# Minibinder design against a Roseobacteraceae virulence factor domain-containing protein

Target sequence: MTEITLLYWRDIPAQVIVGSGRRAAKCVLPARFEAAIDRAAMRSGAKGTDSYLSAWRRGPAPPQQGDAQQIAAALAARLDKDFGPERLATLVDQDGWADRPTEGKGPR

Starting binder, 88 residues: QLLDDDDEDEWRKIRLSPRQRKFAKKLLKKLKKKYPKKWKKLSKKKKKKFVKEMLKDFAHVKSTRRIRFVVIPYLIYYFEELADDDDD

In silico complex, binder last:
Amino acid sequence: MTEITLLYWRDIPAQVIVGSGRRAAKCVLPARFEAAIDRAAMRSGAKGTDSYLSAWRRGPAPPQQGDAQQIAAALAARLDKDFGPERLATLVDQDGWADRPTEGKGPR
Amino acid sequence: QLLDDDDEDEWRKIRLSPRQRKFAKKLLKKLKKKYPKKWKKLSKKKKKKFVKEMLKDFAHVKSTRRIRFVVIPYLIYYFEELADDDDD
């Protein structure tokens, strides 16, 4: 079983790391995720180095068996699919946080 | 010019602009401040290894935007992994 780490800026995903140490396989998500993080940081006033650094976190993922690079690429592709343009726009509007109910509905 | 042949040879091979070196030092300072317990847990050897790898990563990426998005989050992850290894 290979360890999997997802890297987020607040709640916006950015990288997949499979394995450990410097030899871990990694896959950086497409540039639109970078753009979303940059917009969220600018919008929320977290563009300063201290605030920007503080927002990076790791999230868990179940371990998997198989080739580490293939796992990293597959998970990155899944995140790319799951975080479509509308979902990223919502996260940017919420300063990078997913602290509301999943929506597009804005119920309350 | 120092004579630490082991690490200084690696640092001499790493060409960073003065601006990149300043940014790398600022990142290191912020990591120490954000994760003081993890930094203290690292052995001196692992602290030097982290700094060497950080400088290598900065040298391979010229774009400030790529440093912020690609390099920095990975280095935070790597820093945490090094600290966890020292516990074990």

The site on this virulence factor domain-containing protein spanned strands (T5, L7, Q15, I17, V28, W56, R58), helices (E34, I37, D38, D50, Y52, L53) and a loop carrying R22. The binder's helix 5 made most of the contacts, while helix 2 lay against target L53 and helix 4 met target R22. All structures and binding outcomes here were computed, not measured.

## Step 1: K26R

The predicted affinity of K26R came out about even with the starting design. In helix 2, lysine had grazed target T49 and arginine rested against it, without evident benefit. The change was not kept.

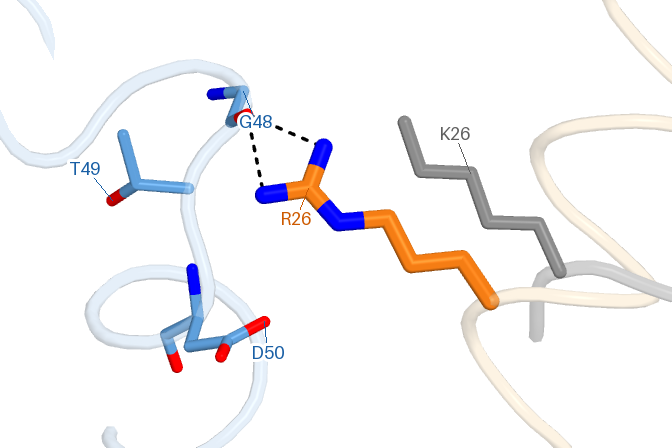
K26R beside target T49 and D50, with the old side chain gray, the new one orange and target residues blue. Dashes in these pictures mark polar contacts in a single prediction; the text counts only contacts that most of the models share.

## Step 2: L75Y

The L75Y variant showed essentially unchanged predicted binding. Tyrosine hydrogen-bonded to target R22, which leucine had only brushed, but binder L27 and V70 lost contacts, possibly offsetting that gain. Leucine stayed.

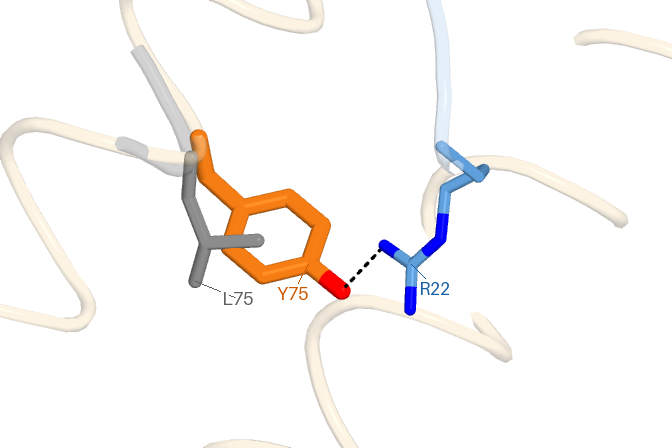
L75Y beside target R22.

## Step 3: K34L

K34L brought an improvement in predicted binding and became the best design so far. Lysine in helix 2 had lain against target S54, whereas leucine met D50 and L53. A compact hydrophobic side chain probably suited the target's leucine better than a flexible, charged one.

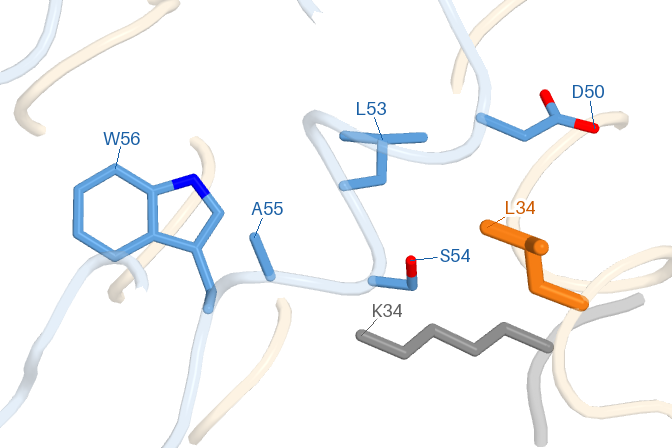
K34L near target D50, L53 and S54.

## Step 4: Y77Q

Set against the best design so far, Y77Q came out behind in computed affinity and was dropped. The helix 5 tyrosine had covered target T5, L7, I17 and R58, while glutamine reached only L7. This largely nonpolar strand surface appeared to need a broad ring.

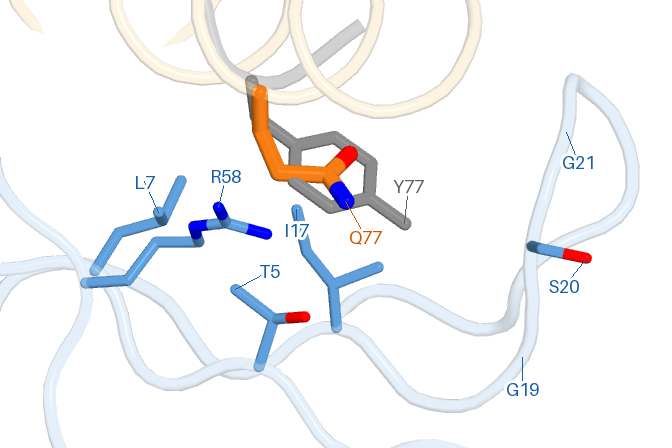
Y77Q among target T5, L7, I17 and R58.

## Step 5: Y77W

The Y77W variant showed much the same modelled binding and was not adopted. Tryptophan still covered target T5, L7 and I17 and extended to S20, G21 and A24. Binder Y74 lost its contacts with target I17 and G21, so the larger ring may simply have taken over its neighbor's ground.

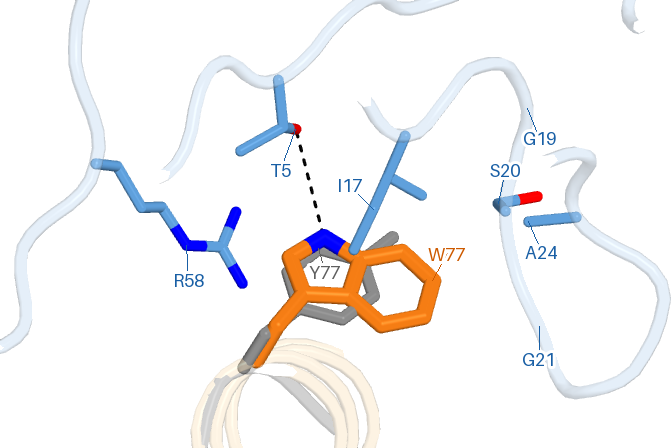
Y77W near target T5, I17, S20 and A24.

## Step 6: F69M/Y78Q

Two changes were made in helix 5, F69M/Y78Q, and predicted binding declined. M69 kept phenylalanine's contacts with target E34, I37 and D38 but lost Y52. Q78 gave up tyrosine's contact with target R22 and found no stable replacement. Either loss could have mattered, and both changes were discarded.

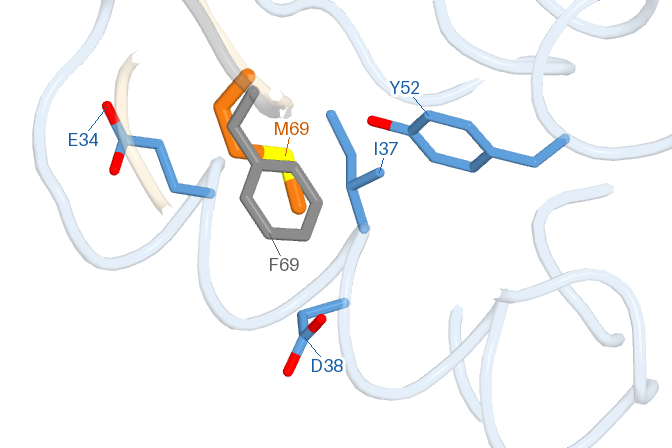
F69M among target E34, I37, D38 and Y52.

## Step 7: P73M

The predicted affinity of P73M fell far behind the best design so far. Proline had sat against target W56, and the variant could not be placed with confidence. A longer side chain may not have fitted there, so proline stayed.

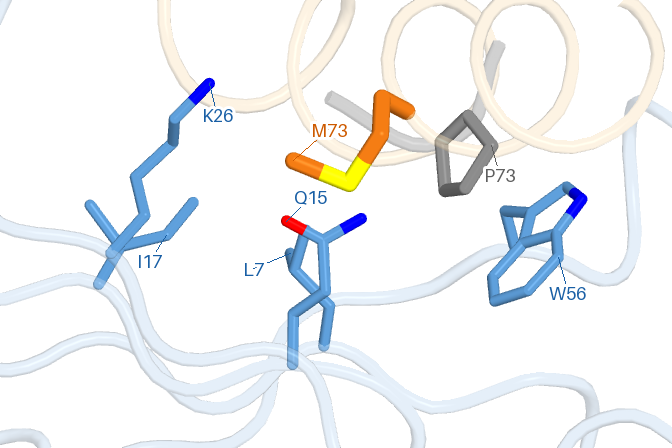
P73M laid onto the earlier pose, near target L7, I17 and W56.

## Step 8: Y78M

The Y78M variant showed poorer computed binding and was dropped. Methionine retained the contact with target R22 and added G21, but binder Y74 lost its hydrogen bond to the G21 backbone. A flat ring may have been the better partner for arginine.

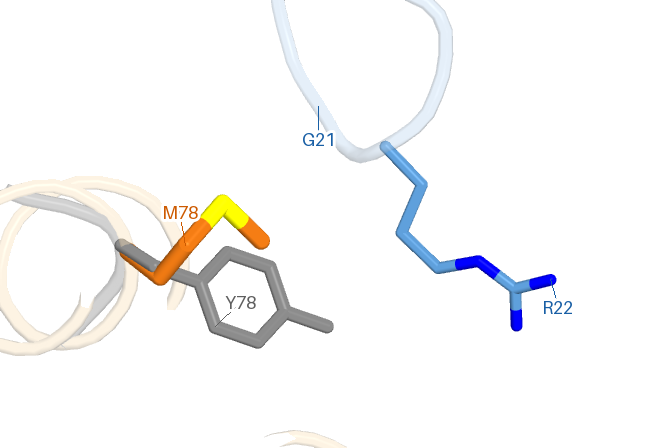
Y78M beside target G21 and R22.

## Step 9: Y77F

Y77F made no appreciable difference to predicted binding and was not kept. Phenylalanine covered target T5, L7, I17 and R58 as tyrosine had, though a backbone hydrogen bond with R58 disappeared. Together with Y77Q and Y77W, this suggested that the ring mattered more than the hydroxyl.

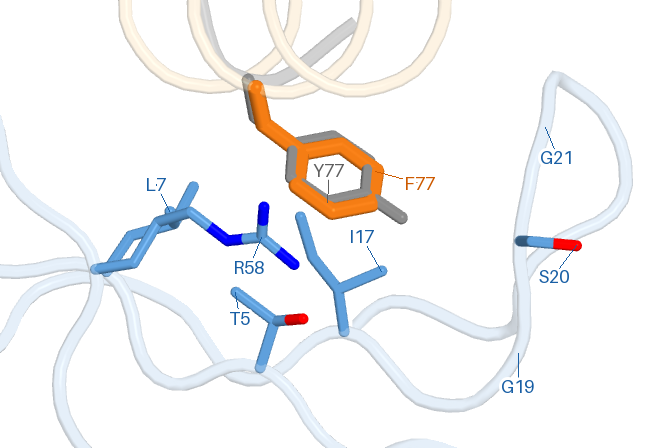
Y77F among target T5, L7, I17 and R58.

## Step 10: V70H

In modelled affinity, V70H came out behind, and valine stayed. Histidine still touched target V28, but the backbone hydrogen bond with target Q15 passed from binder position 70 to F69. The larger, more polar ring may have nudged helix 5.

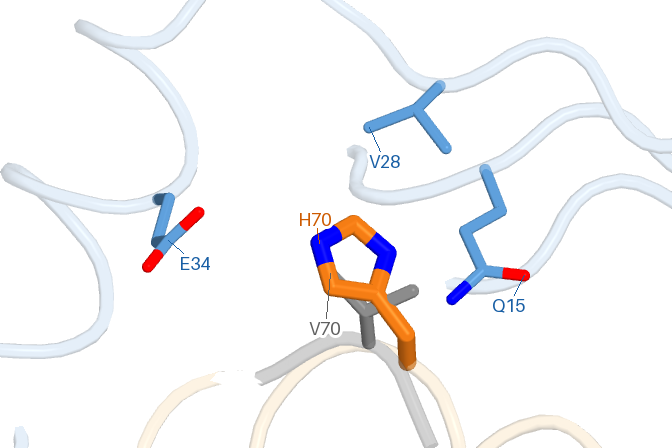
V70H near target Q15, V28 and E34.

## Step 11: L27R/E80D

The L27R/E80D variant showed far poorer predicted binding and was discarded. R27 scarcely reached target L53, leucine's former hydrophobic partner, and the shorter D80 lost glutamate's salt bridge to target R58. Binder Y77 also lost its backbone hydrogen bond with R58. Neither change was tested alone.

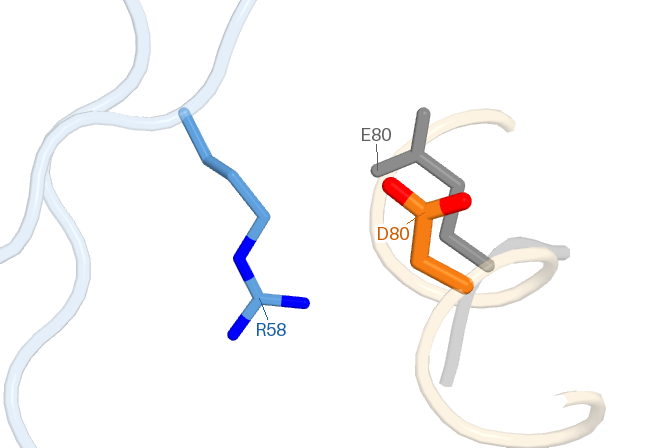
E80D beside target R58.

## Step 12: R65Y/P73Y

R65Y/P73Y led to a large decline in computed binding and was rejected. The binder sat differently: position 65 exchanged its salt bridge to target E34 for contacts with D38 and M42, and position 73 lost target W56. Bulk at 73 was again a plausible cause, though R65Y could have contributed.

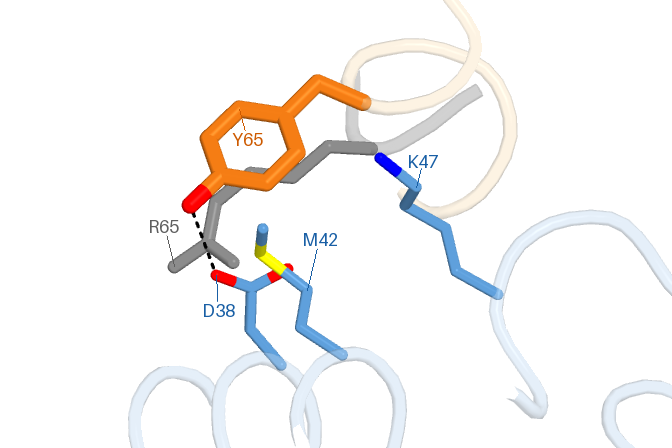
R65Y near target D38, M42 and K47, with the old binder laid onto the new pose.

## Step 13: R68Q/F69Y

The predicted affinity of R68Q/F69Y was about level with the best design so far. Q68 kept the backbone hydrogen bond with target Y52 but lost arginine's packing there. Y69 preserved phenylalanine's contacts and added a hydrogen bond to target D38. The effects may have been small or offsetting, and neither change was kept.

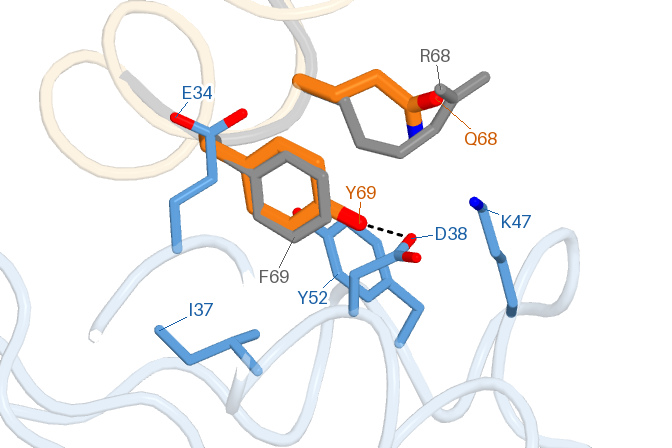
R68Q/F69Y near target E34, D38 and Y52.

## Step 14: Y74I

The Y74I variant showed roughly unchanged modelled binding and was not adopted. Tyrosine had touched target I17, R22 and K26 and hydrogen-bonded to the G21 backbone, while isoleucine met only Q15 and K26. The contacts did not explain this tolerance.

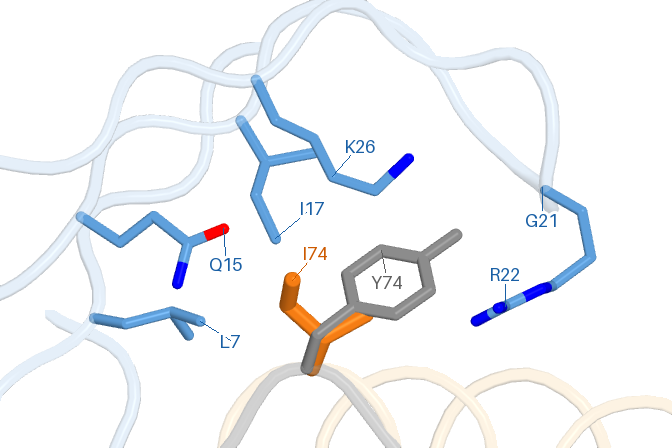
Y74I among target Q15, I17, R22 and K26.

## Step 15: Y35W

A binder loop received Y35W, with no real change in predicted binding. Tyrosine had skimmed target L53 and S54, and tryptophan settled against S54. Near target R58, binder D84 gained a salt bridge while Y77 lost its backbone hydrogen bond. Y35 stayed.

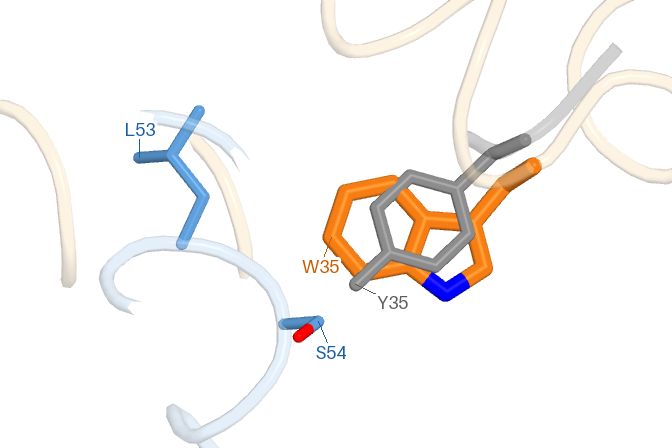
Y35W beside target L53 and S54.

## Step 16: F69R/Y74P

The computed affinity of F69R/Y74P came out far behind, and the pair was dropped. No reliable pose emerged to explain it. Arginine replaced a ring that had covered target I37, and a second proline beside binder P73 may have distorted helix 5.

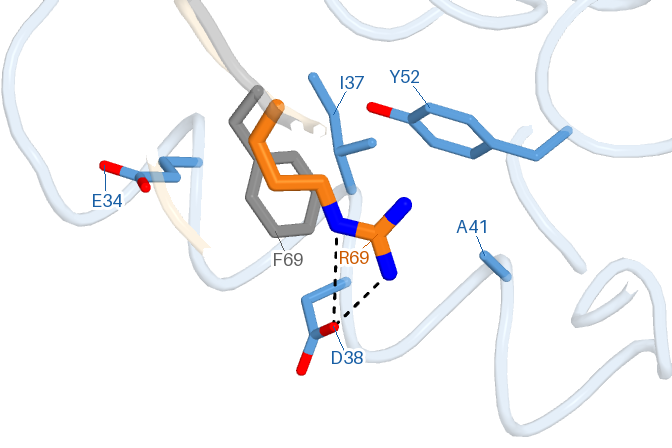
F69R with target E34, I37, D38 and Y52.

## Step 17: K30S

The K30S variant showed better predicted binding, and the change joined K34L in the best design so far. Lysine had leaned on target L53, whereas serine hydrogen-bonded to D50, a natural partner for a hydroxyl. Binder F69 also shifted from target D38 toward A14, V28 and F33, so the benefit may not have been purely local.

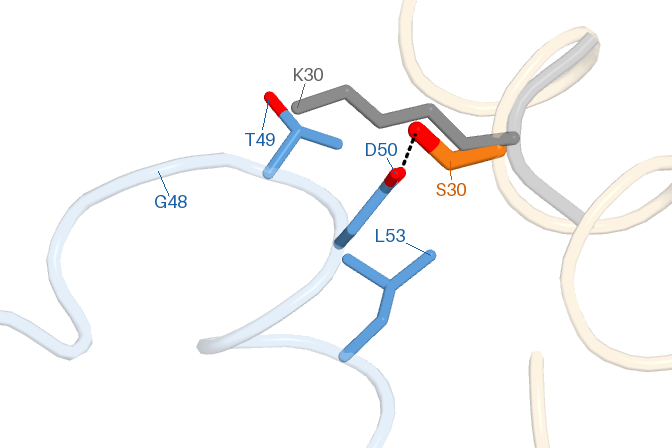
K30S near target D50 and L53.

## Step 18: E53D/F69T

With E53D/F69T, predicted binding improved, and both changes were carried forward. In helix 4, D53 touched target R22 without glutamate's salt bridge. T69 kept only target E34 and I37 of the ring's partners, while binder R65 and R68 gained salt bridges to target D38. The smaller threonine may have let those arginines approach, but neither change was isolated.

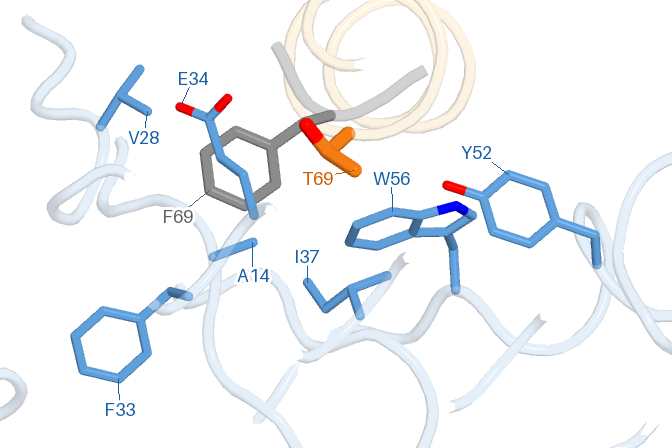
F69T among target A14, V28, F33, E34 and I37.

## Step 19: K26E

Against the best design so far, K26E came out about even in predicted affinity and was not kept. Lysine's salt bridge to target D50 gave way to a hydrogen bond from glutamate to target T49. As K26R was also neutral, this binder position seemed tolerant of either charge.

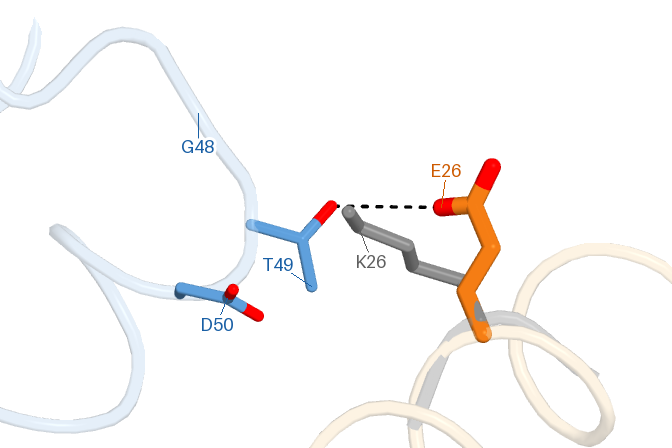
K26E beside target T49 and D50.

## The final design: K30S/K34L/E53D/F69T

The best design overall came from step 18: QLLDDDDEDEWRKIRLSPRQRKFAKKLLKSLKKLYPKKWKKLSKKKKKKFVKDMLKDFAHVKSTRRIRTVVIPYLIYYFEELADDDDD

Its predicted binding was far better than the starting design's, and its interface was modelled with confidence.

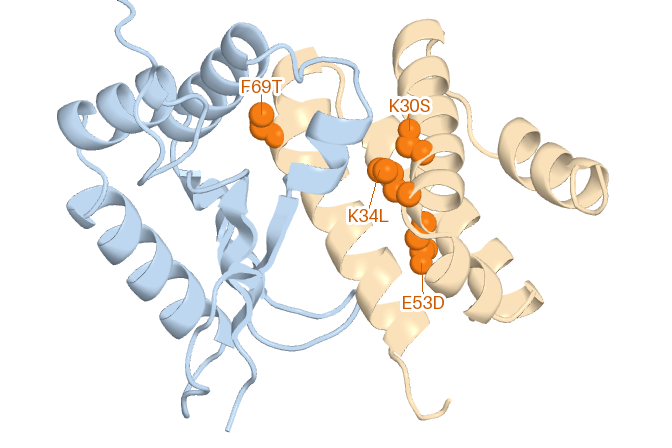
The final complex, with the target pale blue, the binder pale orange and side chains that differ from the start as orange spheres.

## What this target wants from a binder

The predictions favored an interface carried by helix 5, with valine at 70 against target V28, compact proline at 73 against W56, an aromatic ring at 77 over T5, L7 and I17, and tyrosine at 78 beside R22. Binder positions 69 and 74 did not require rings: T69 succeeded alongside D53, and I74 was tolerated.

Around this core, the favored design paired charges: binder R65, R66 and R68 with target E34 and D38, binder D57 with target R22, and binder E80 and E81 with target R58. On helix 2, the predictions favored leucines at 27 and 34 against target L53, and serine at 30 for target D50.

They argued against bulk at binder position 73, histidine at 70 and losing the ring at 77 or 78. L27R/E80D and F69R/Y74P were strongly disfavored as pairs, while larger side chains at 26, 35 and 75 brought no predicted gain.